# Side-chain swaps in a minibinder against VasD

The target was the type VI secretion system protein VasD from Povalibacter.

Target sequence: MKWGWKSWVVVAAAAMLAAGCGSAPPKPAAAKATITASADVNPDREGRASPVHVRIFQLKEDGAFMGSDFWALVDKEQETLGPALVQRLEFDLTPSESKEFELKISPDARVLGVMAEYADYRNAQWRVVAQAPNKTLLDLVKKDRVTFEIGKDKVGIAVGD

Starting binder sequence: MDEEEEEDEEYFRYLARFLIRIARAMAEEDPNYDHSGSEETFAMELERFVEFLEKRERRRRRA

This is the structural model for those sequences.
């Protein structure tokens, strides 16, 4: 009976101070990104490299993106991706063109997707997904670069390097 | 053949869609759409479009 209620007040106040130290919300991750079109990108019907339109997605999951057909994504993107769509970026690239940008990765995004609107899409690997990096992962691996490779008839995503 | 006509119609749609998209991008600001160099891209695709139309007309004259 030597323990006063004032001792519990001091303990409670200390706990409240400790609880307040770590209340900041997580920040979106940012990465340096490059998108590059190959010299032979998107051959036309004469076999010549041609400009290509590219969409980069941040998604909550990849099911709608990977399960939809090409024209559904091209013509009805919002209807097709629905609540999975977090963010979208678009690029027009000429053969051999390379563009650098800052990729702000939403904390809600779990997947990065890329699609290239190849003229001969039926014979192309026109879409691919990768796990979206987050700030913790980028800090741990000390990698802050994402590369989108738009090849002749195949797209790719590389995280790091 | 029906296959060549189907390919022509799909390619026509592809080129027209591409040109319309670039023209809209040049007319509007969208922070999520990088349209730098759009004038050169538009000119290249327009040349491809005209070339396609001329070749299709030649094929149709043979039919």
């Amino acid at each position: 009976m030597k323990w006063g209620w004032k001792s519990w007040v001091v303990v409670a106040a200390a706990a409240m101070l400790a609880a307040g130290c770590g209340s900041a919300p997580p920040k979106p991750a940012a990465a340096k990104a490059t998108i590059t079109a190959s010299a032979d990108v998107n051959p036309d019907r004469e076999g010549r490299a041609s400009p290509v339109h590219v969409r980069i997605f941040q998604l909550k999951e990849d099911g709608a993106f990977m399960g939809s057909d090409f024209w559904a994504l091209v013509d009805k993107e919002q209807e097709t991706l629905g609540p999975a769509l977090v963010q979208r970026l678009e690029f027009d690239l000429t053969p051999s063109e390379s563009k650098e940008f800052e990729l702000k990765i939403s904390p809600d995004a779990r997947v990065l997707g890329v699609m290239a609107e190849y003229a001969d899409y039926r014979n192309a690997q026109w879409r691919v997904v990768a796990q979206a990096p987050n700030k913790t992962l980028l800090d741990l691996v000390k990698k802050d670069r994402v590369t989108f490779e738009i090849g002749k008839d195949k797209v790719g995503i590389a995280v790091g390097d | 053949m029906d296959e060549e006509e189907e390919e022509d119609e799909e390619y026509f749609r592809y080129l027209a869609r591409f040109l319309i998209r670039i023209a809209r991008a040049m007319a509007e600001e969208d922070p999520n759409y990088d349209h730098s160099g759009s004038e050169e891209t538009f000119a290249m695709e327009l040349e491809r479009f005209v070339e396609f139309l001329e070749k299709r007309e030649r094929r149709r004259r043979r039919a």

All structures and outcomes described here were predicted by computation, and none was measured experimentally.

1. The predicted effect of Y to N at position 33 together with R to F at position 48 was negative, so the starting design remained the template. In the binder's loop, Y33 had rested against target H53, E90 and D92 and hydrogen-bonded to D92, whereas asparagine reached only E90. In helix 2, phenylalanine lay against target R48, S50 and P51 but gave up arginine's salt bridge to D44 and hydrogen bond to the A49 backbone. Either swap could have been responsible.

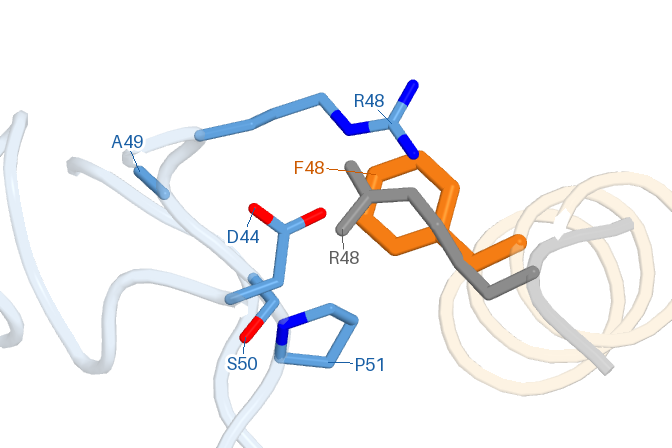
R to F at position 48 near target D44, R48, A49, S50 and P51, with the old side chain gray, the new one orange and target residues blue. Throughout, dashed lines are the polar contacts of just the one model drawn; the text counts only contacts that most of the models share.

2. E to Y at position 10 with F to I at position 18, both in helix 1, was neutral for predicted binding and was not kept. Tyrosine lost the salt bridge to target R122 but lay against W71, A119 and Y121 and hydrogen-bonded to the A119 backbone. Isoleucine only grazed the target, where phenylalanine had covered its P51, V52 and H53. A gain at one site may have offset a loss at the other.

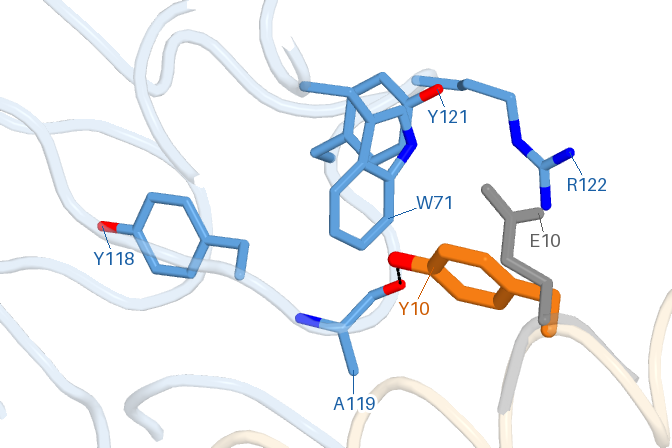
E to Y at position 10 near target W71, A119, Y121 and R122.

3. E to F at position 45 left the modelled interaction about the same, and the template was unchanged. Both side chains leaned from helix 2 onto target P51, so the aromatic ring found no additional partner.

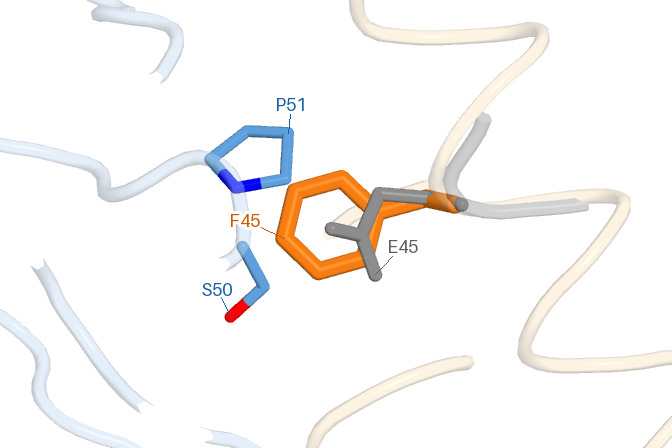
E to F at position 45 beside target S50 and P51.

4. Incorporating R to P at position 21 was predicted to reduce affinity greatly, and the swap was discarded. Arginine had lain against target H53 and formed a salt bridge with E117, despite the nearby positive charge of target R55. The proline variant could not be placed reliably on the target. Proline lacks a backbone amide hydrogen, so it may have disrupted helix 1 as well as removing those contacts.

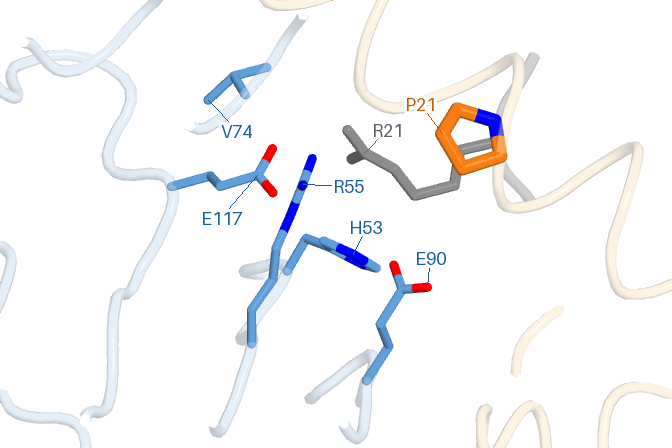
R to P at position 21 near target H53, R55 and E117.

5. The effect of T to V at position 41 on computed binding was positive, and this variant became the template. Valine, in helix 2, kept the contact with target P51 and added D92, while binder M44 reached target T94. Replacing a hydroxyl with a methyl group preserves size, and the less polar surface probably suited the proline ring.

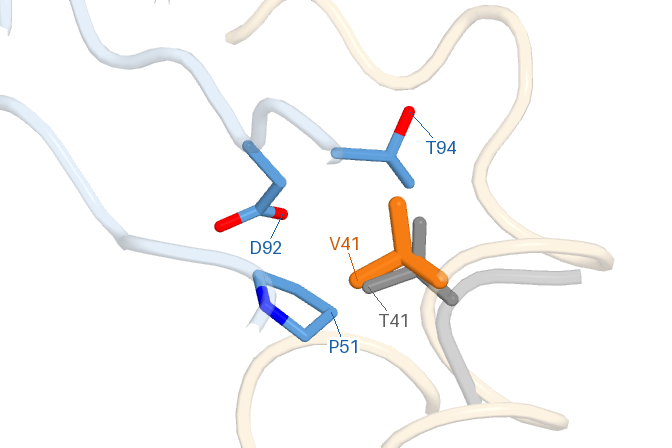
T to V at position 41 near target P51, D92 and T94.

6. Y to W at position 14 was strongly unfavorable for predicted binding and was dropped. Tyrosine, in helix 1, had hydrogen-bonded to target N42 and the E117 backbone. Tryptophan lost both bonds, although it still touched target Y118 and A119, added W71 and bonded to the Y118 backbone. The site appeared to prefer tyrosine's shape and hydroxyl to a larger ring.

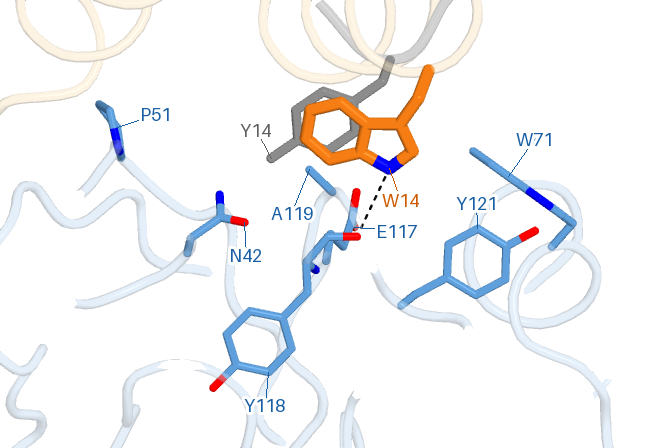
Y to W at position 14 among target N42, W71, E117, Y118 and A119.

7. The main finding for R to E at position 48 was that it left the predicted interaction essentially alone, so the template stood. Arginine had paired with target D44 while sitting close to target R48. Glutamate reversed this arrangement, pairing with target R48 beside the like-charged D44, and lost the bond to the target's A49 backbone. Either charge apparently met both attraction and repulsion here.

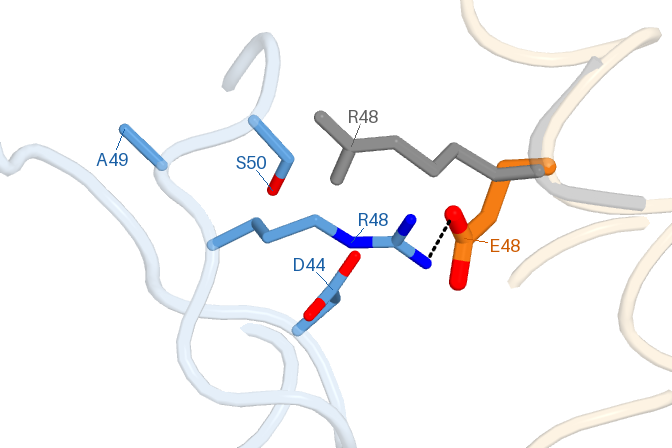
R to E at position 48 near target D44, R48 and A49.

8. Incorporating D to E at position 8 and R to N at position 17 did not appreciably alter predicted affinity, and neither was retained. These helix 1 swaps removed salt bridges to target R45 and D75, respectively, and asparagine made only faint contact with target W71, where arginine had rested. Binder R13 took over the pairing with D75, which may have compensated.

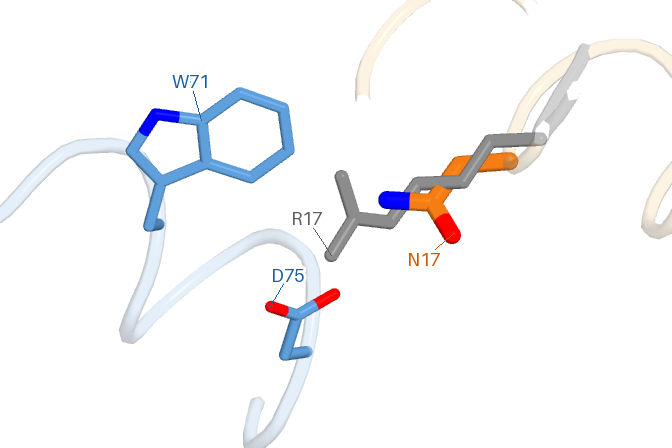
R to N at position 17 beside target W71 and D75.

9. The predicted effect of Y to N at position 14 with R to F at position 48 was strongly negative, and the template was kept. Asparagine touched only target W71, giving up tyrosine's hydrogen bonds and its contacts with target Y118 and A119. Phenylalanine again lost the links to target D44 and A49. Trials 6 and 7 suggested position 14 as the larger cause, although neither swap was tested alone.

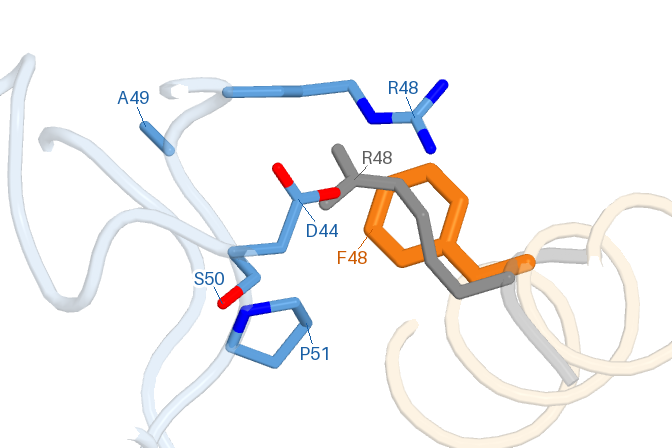
R to F at position 48 near target D44, R48, A49 and S50.

10. Y to W at position 11 with N to Q at position 32 was neutral for modelled binding and was not adopted. Tryptophan, in helix 1, spread from target R45 onto D44 and A119. Glutamine, in the loop, lost contact with target L89 but kept the backbone hydrogen bond to E90. Binder Y14 lost its links to target E117 and Y118, so gains and losses may have cancelled.

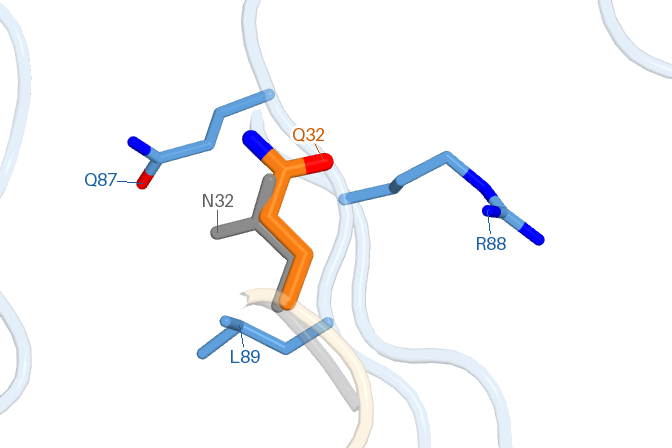
N to Q at position 32 beside target Q87, R88 and L89.

11. I to R at position 22 with N to V at position 32 greatly weakened the predicted interaction, and both were discarded. Arginine formed a salt bridge with target D92, which isoleucine had scarcely reached, and valine added target R88 to the existing loop contacts. However, binder F18 and E45 both lost contact with target P51. A long, charged residue in helix 1 may have disturbed that nonpolar cluster, though its effect was not isolated.

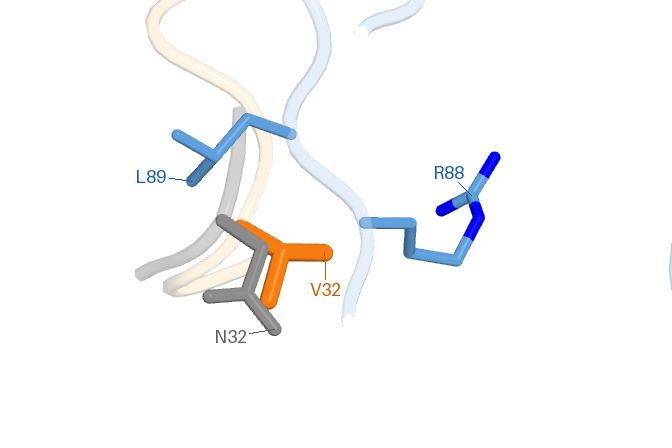
N to V at position 32 beside target R88 and L89.

12. Incorporating E to Q at position 7 left expected affinity about the same, and the template did not change. Both side chains only brushed target R45 from helix 1, so the charge probably contributed little.

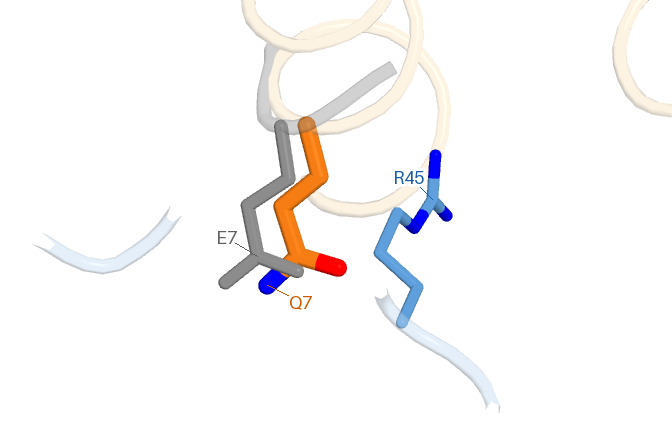
E to Q at position 7 near target R45.

13. The computed effect of E to D at position 10 with D to L at position 34 was neutral, and neither was carried forward. Aspartate preserved the bonds to target Y121 and R122. Leucine kept the loop's backbone bond to target E90 and its contact with F91, but exchanged the K99 salt bridge for contacts with target L89 and F101. Nonpolar packing may have made up for the lost charge pair.

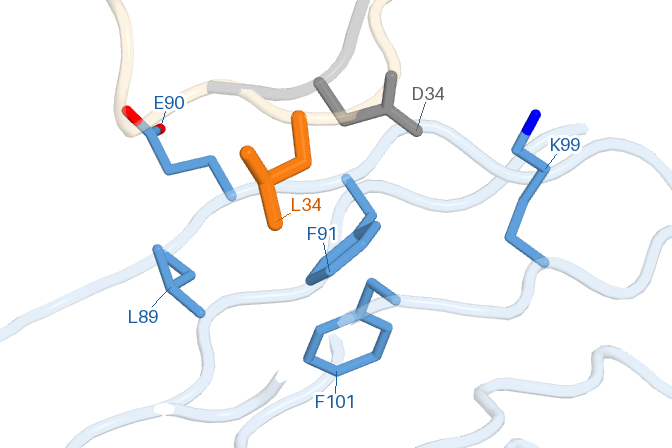
D to L at position 34 near target L89, E90, F91, K99 and F101.

14. R to Y at position 21 was unfavorable for predicted binding and was set aside. Tyrosine stayed against target H53 and hydrogen-bonded to R55 and E117, but could not form the salt bridge. Elsewhere some contacts formed, while binder V41 and M44 lost those gained in trial 5. Together with the proline result, this suggested a preference for a flexible, positive side chain facing target E117.

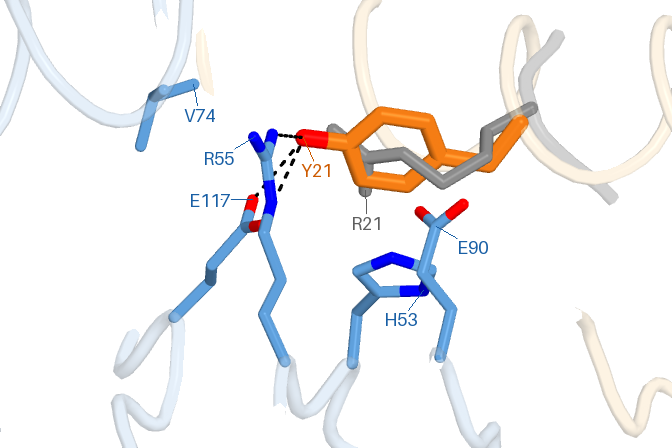
R to Y at position 21 near target H53, R55 and E117.

15. The main finding for E to I at position 45 was that it strengthened the predicted interaction, and it joined the template. Like glutamate, isoleucine simply rested on target P51, so the contacts did not explain the gain. Since phenylalanine had been neutral on an earlier template, a compact aliphatic shape may have mattered more than hydrophobicity alone.

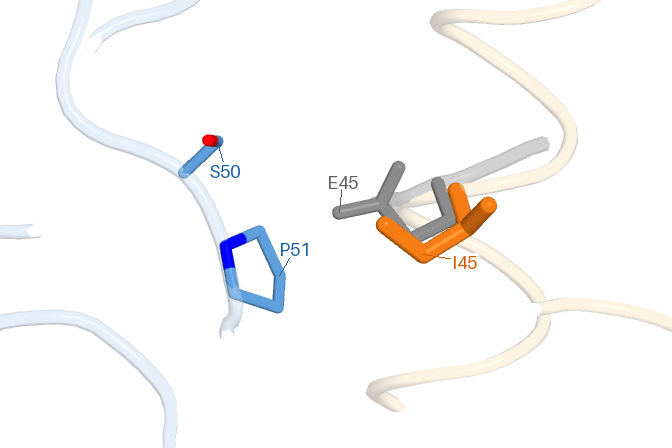
E to I at position 45 beside target S50 and P51.

16. Incorporating R to V at position 17 and S to I at position 38 boosted predicted affinity, and both entered the template. Valine gave up the salt bridge to target D75 and only skimmed W71, V74 and D75. Isoleucine, in helix 2, lightly touched target D92, whereas serine had made no consistent contact. Binder E10 and R13 gained contacts with target W71, and E10 settled against target Y121. The smaller residue at position 17 may have made room for them, but neither swap could be credited alone.

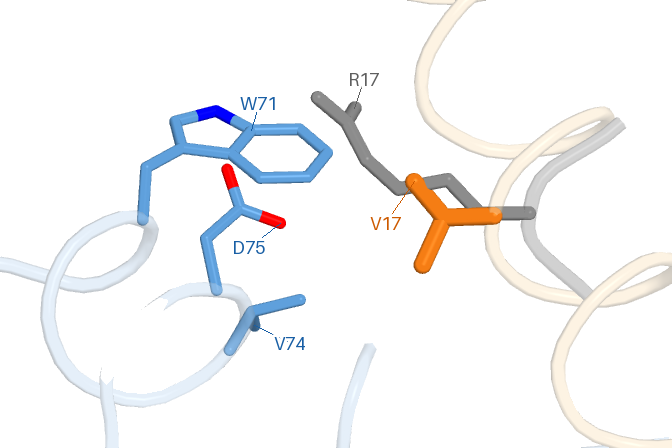
R to V at position 17 near target W71, V74 and D75.

17. The effect of E to D at position 10 on predicted binding was neutral, so the template kept glutamate. The shorter acid still bonded to target Y121 and R122. It lost the hydrogen bond to target W71, and binder Y14 lost its bond to the target's E117 backbone, suggesting that neither was essential.

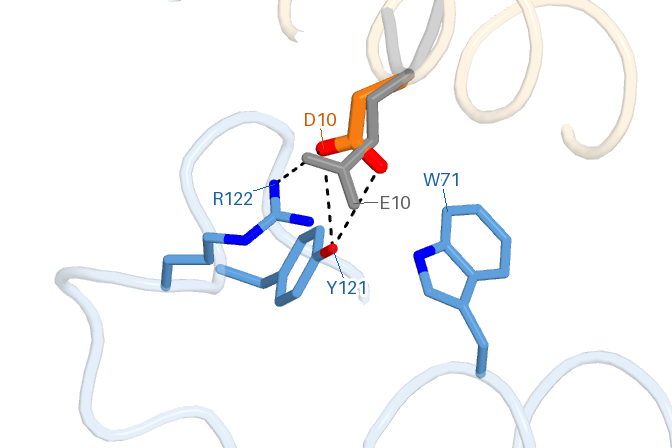
E to D at position 10 near target W71, Y121 and R122.

The best design carried R to V at position 17, S to I at position 38, T to V at position 41 and E to I at position 45. Its predicted binding was far better than that of the starting design, and its interface was modelled with confidence.

Final binder sequence: MDEEEEEDEEYFRYLAVFLIRIARAMAEEDPNYDHSGIEEVFAMILERFVEFLEKRERRRRRA

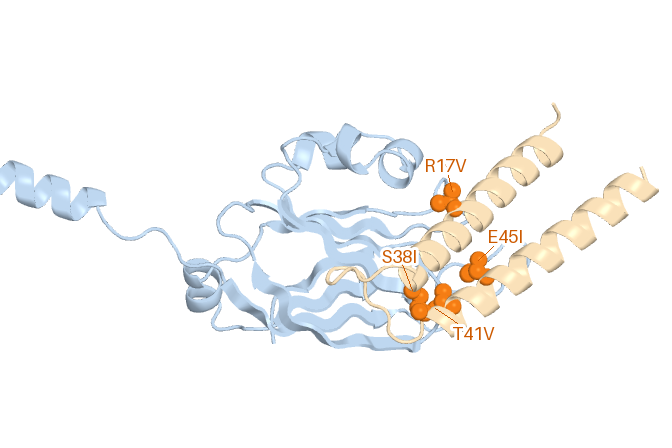
The whole final complex, with the target pale blue, the binder pale orange and the side chains that differ from the start shown as orange spheres.

Overall, the predictions favored tyrosine at binder position 14, bonded to target N42 and lying on Y118 and A119, and arginine at position 21, paired with target E117. Around target P51 they favored compact, branched nonpolar residues at positions 41 and 45, alongside binder F18 and M44. Valine at position 17 and isoleucine at position 38 were favored as a pair. The best design also kept backbone bonds from loop positions 32 and 34 to target E90, binder Y33 against target H53 and D92, and an acid at position 10 facing target R122, where either length served.

Charge changes at positions 7 and 48 made little predicted difference on their own. The predictions argued against tryptophan at position 14 and proline or tyrosine at position 21, even where new contacts formed. They also disfavored asparagine at position 14 or 33 combined with phenylalanine at 48, and arginine at position 22 combined with valine at 32.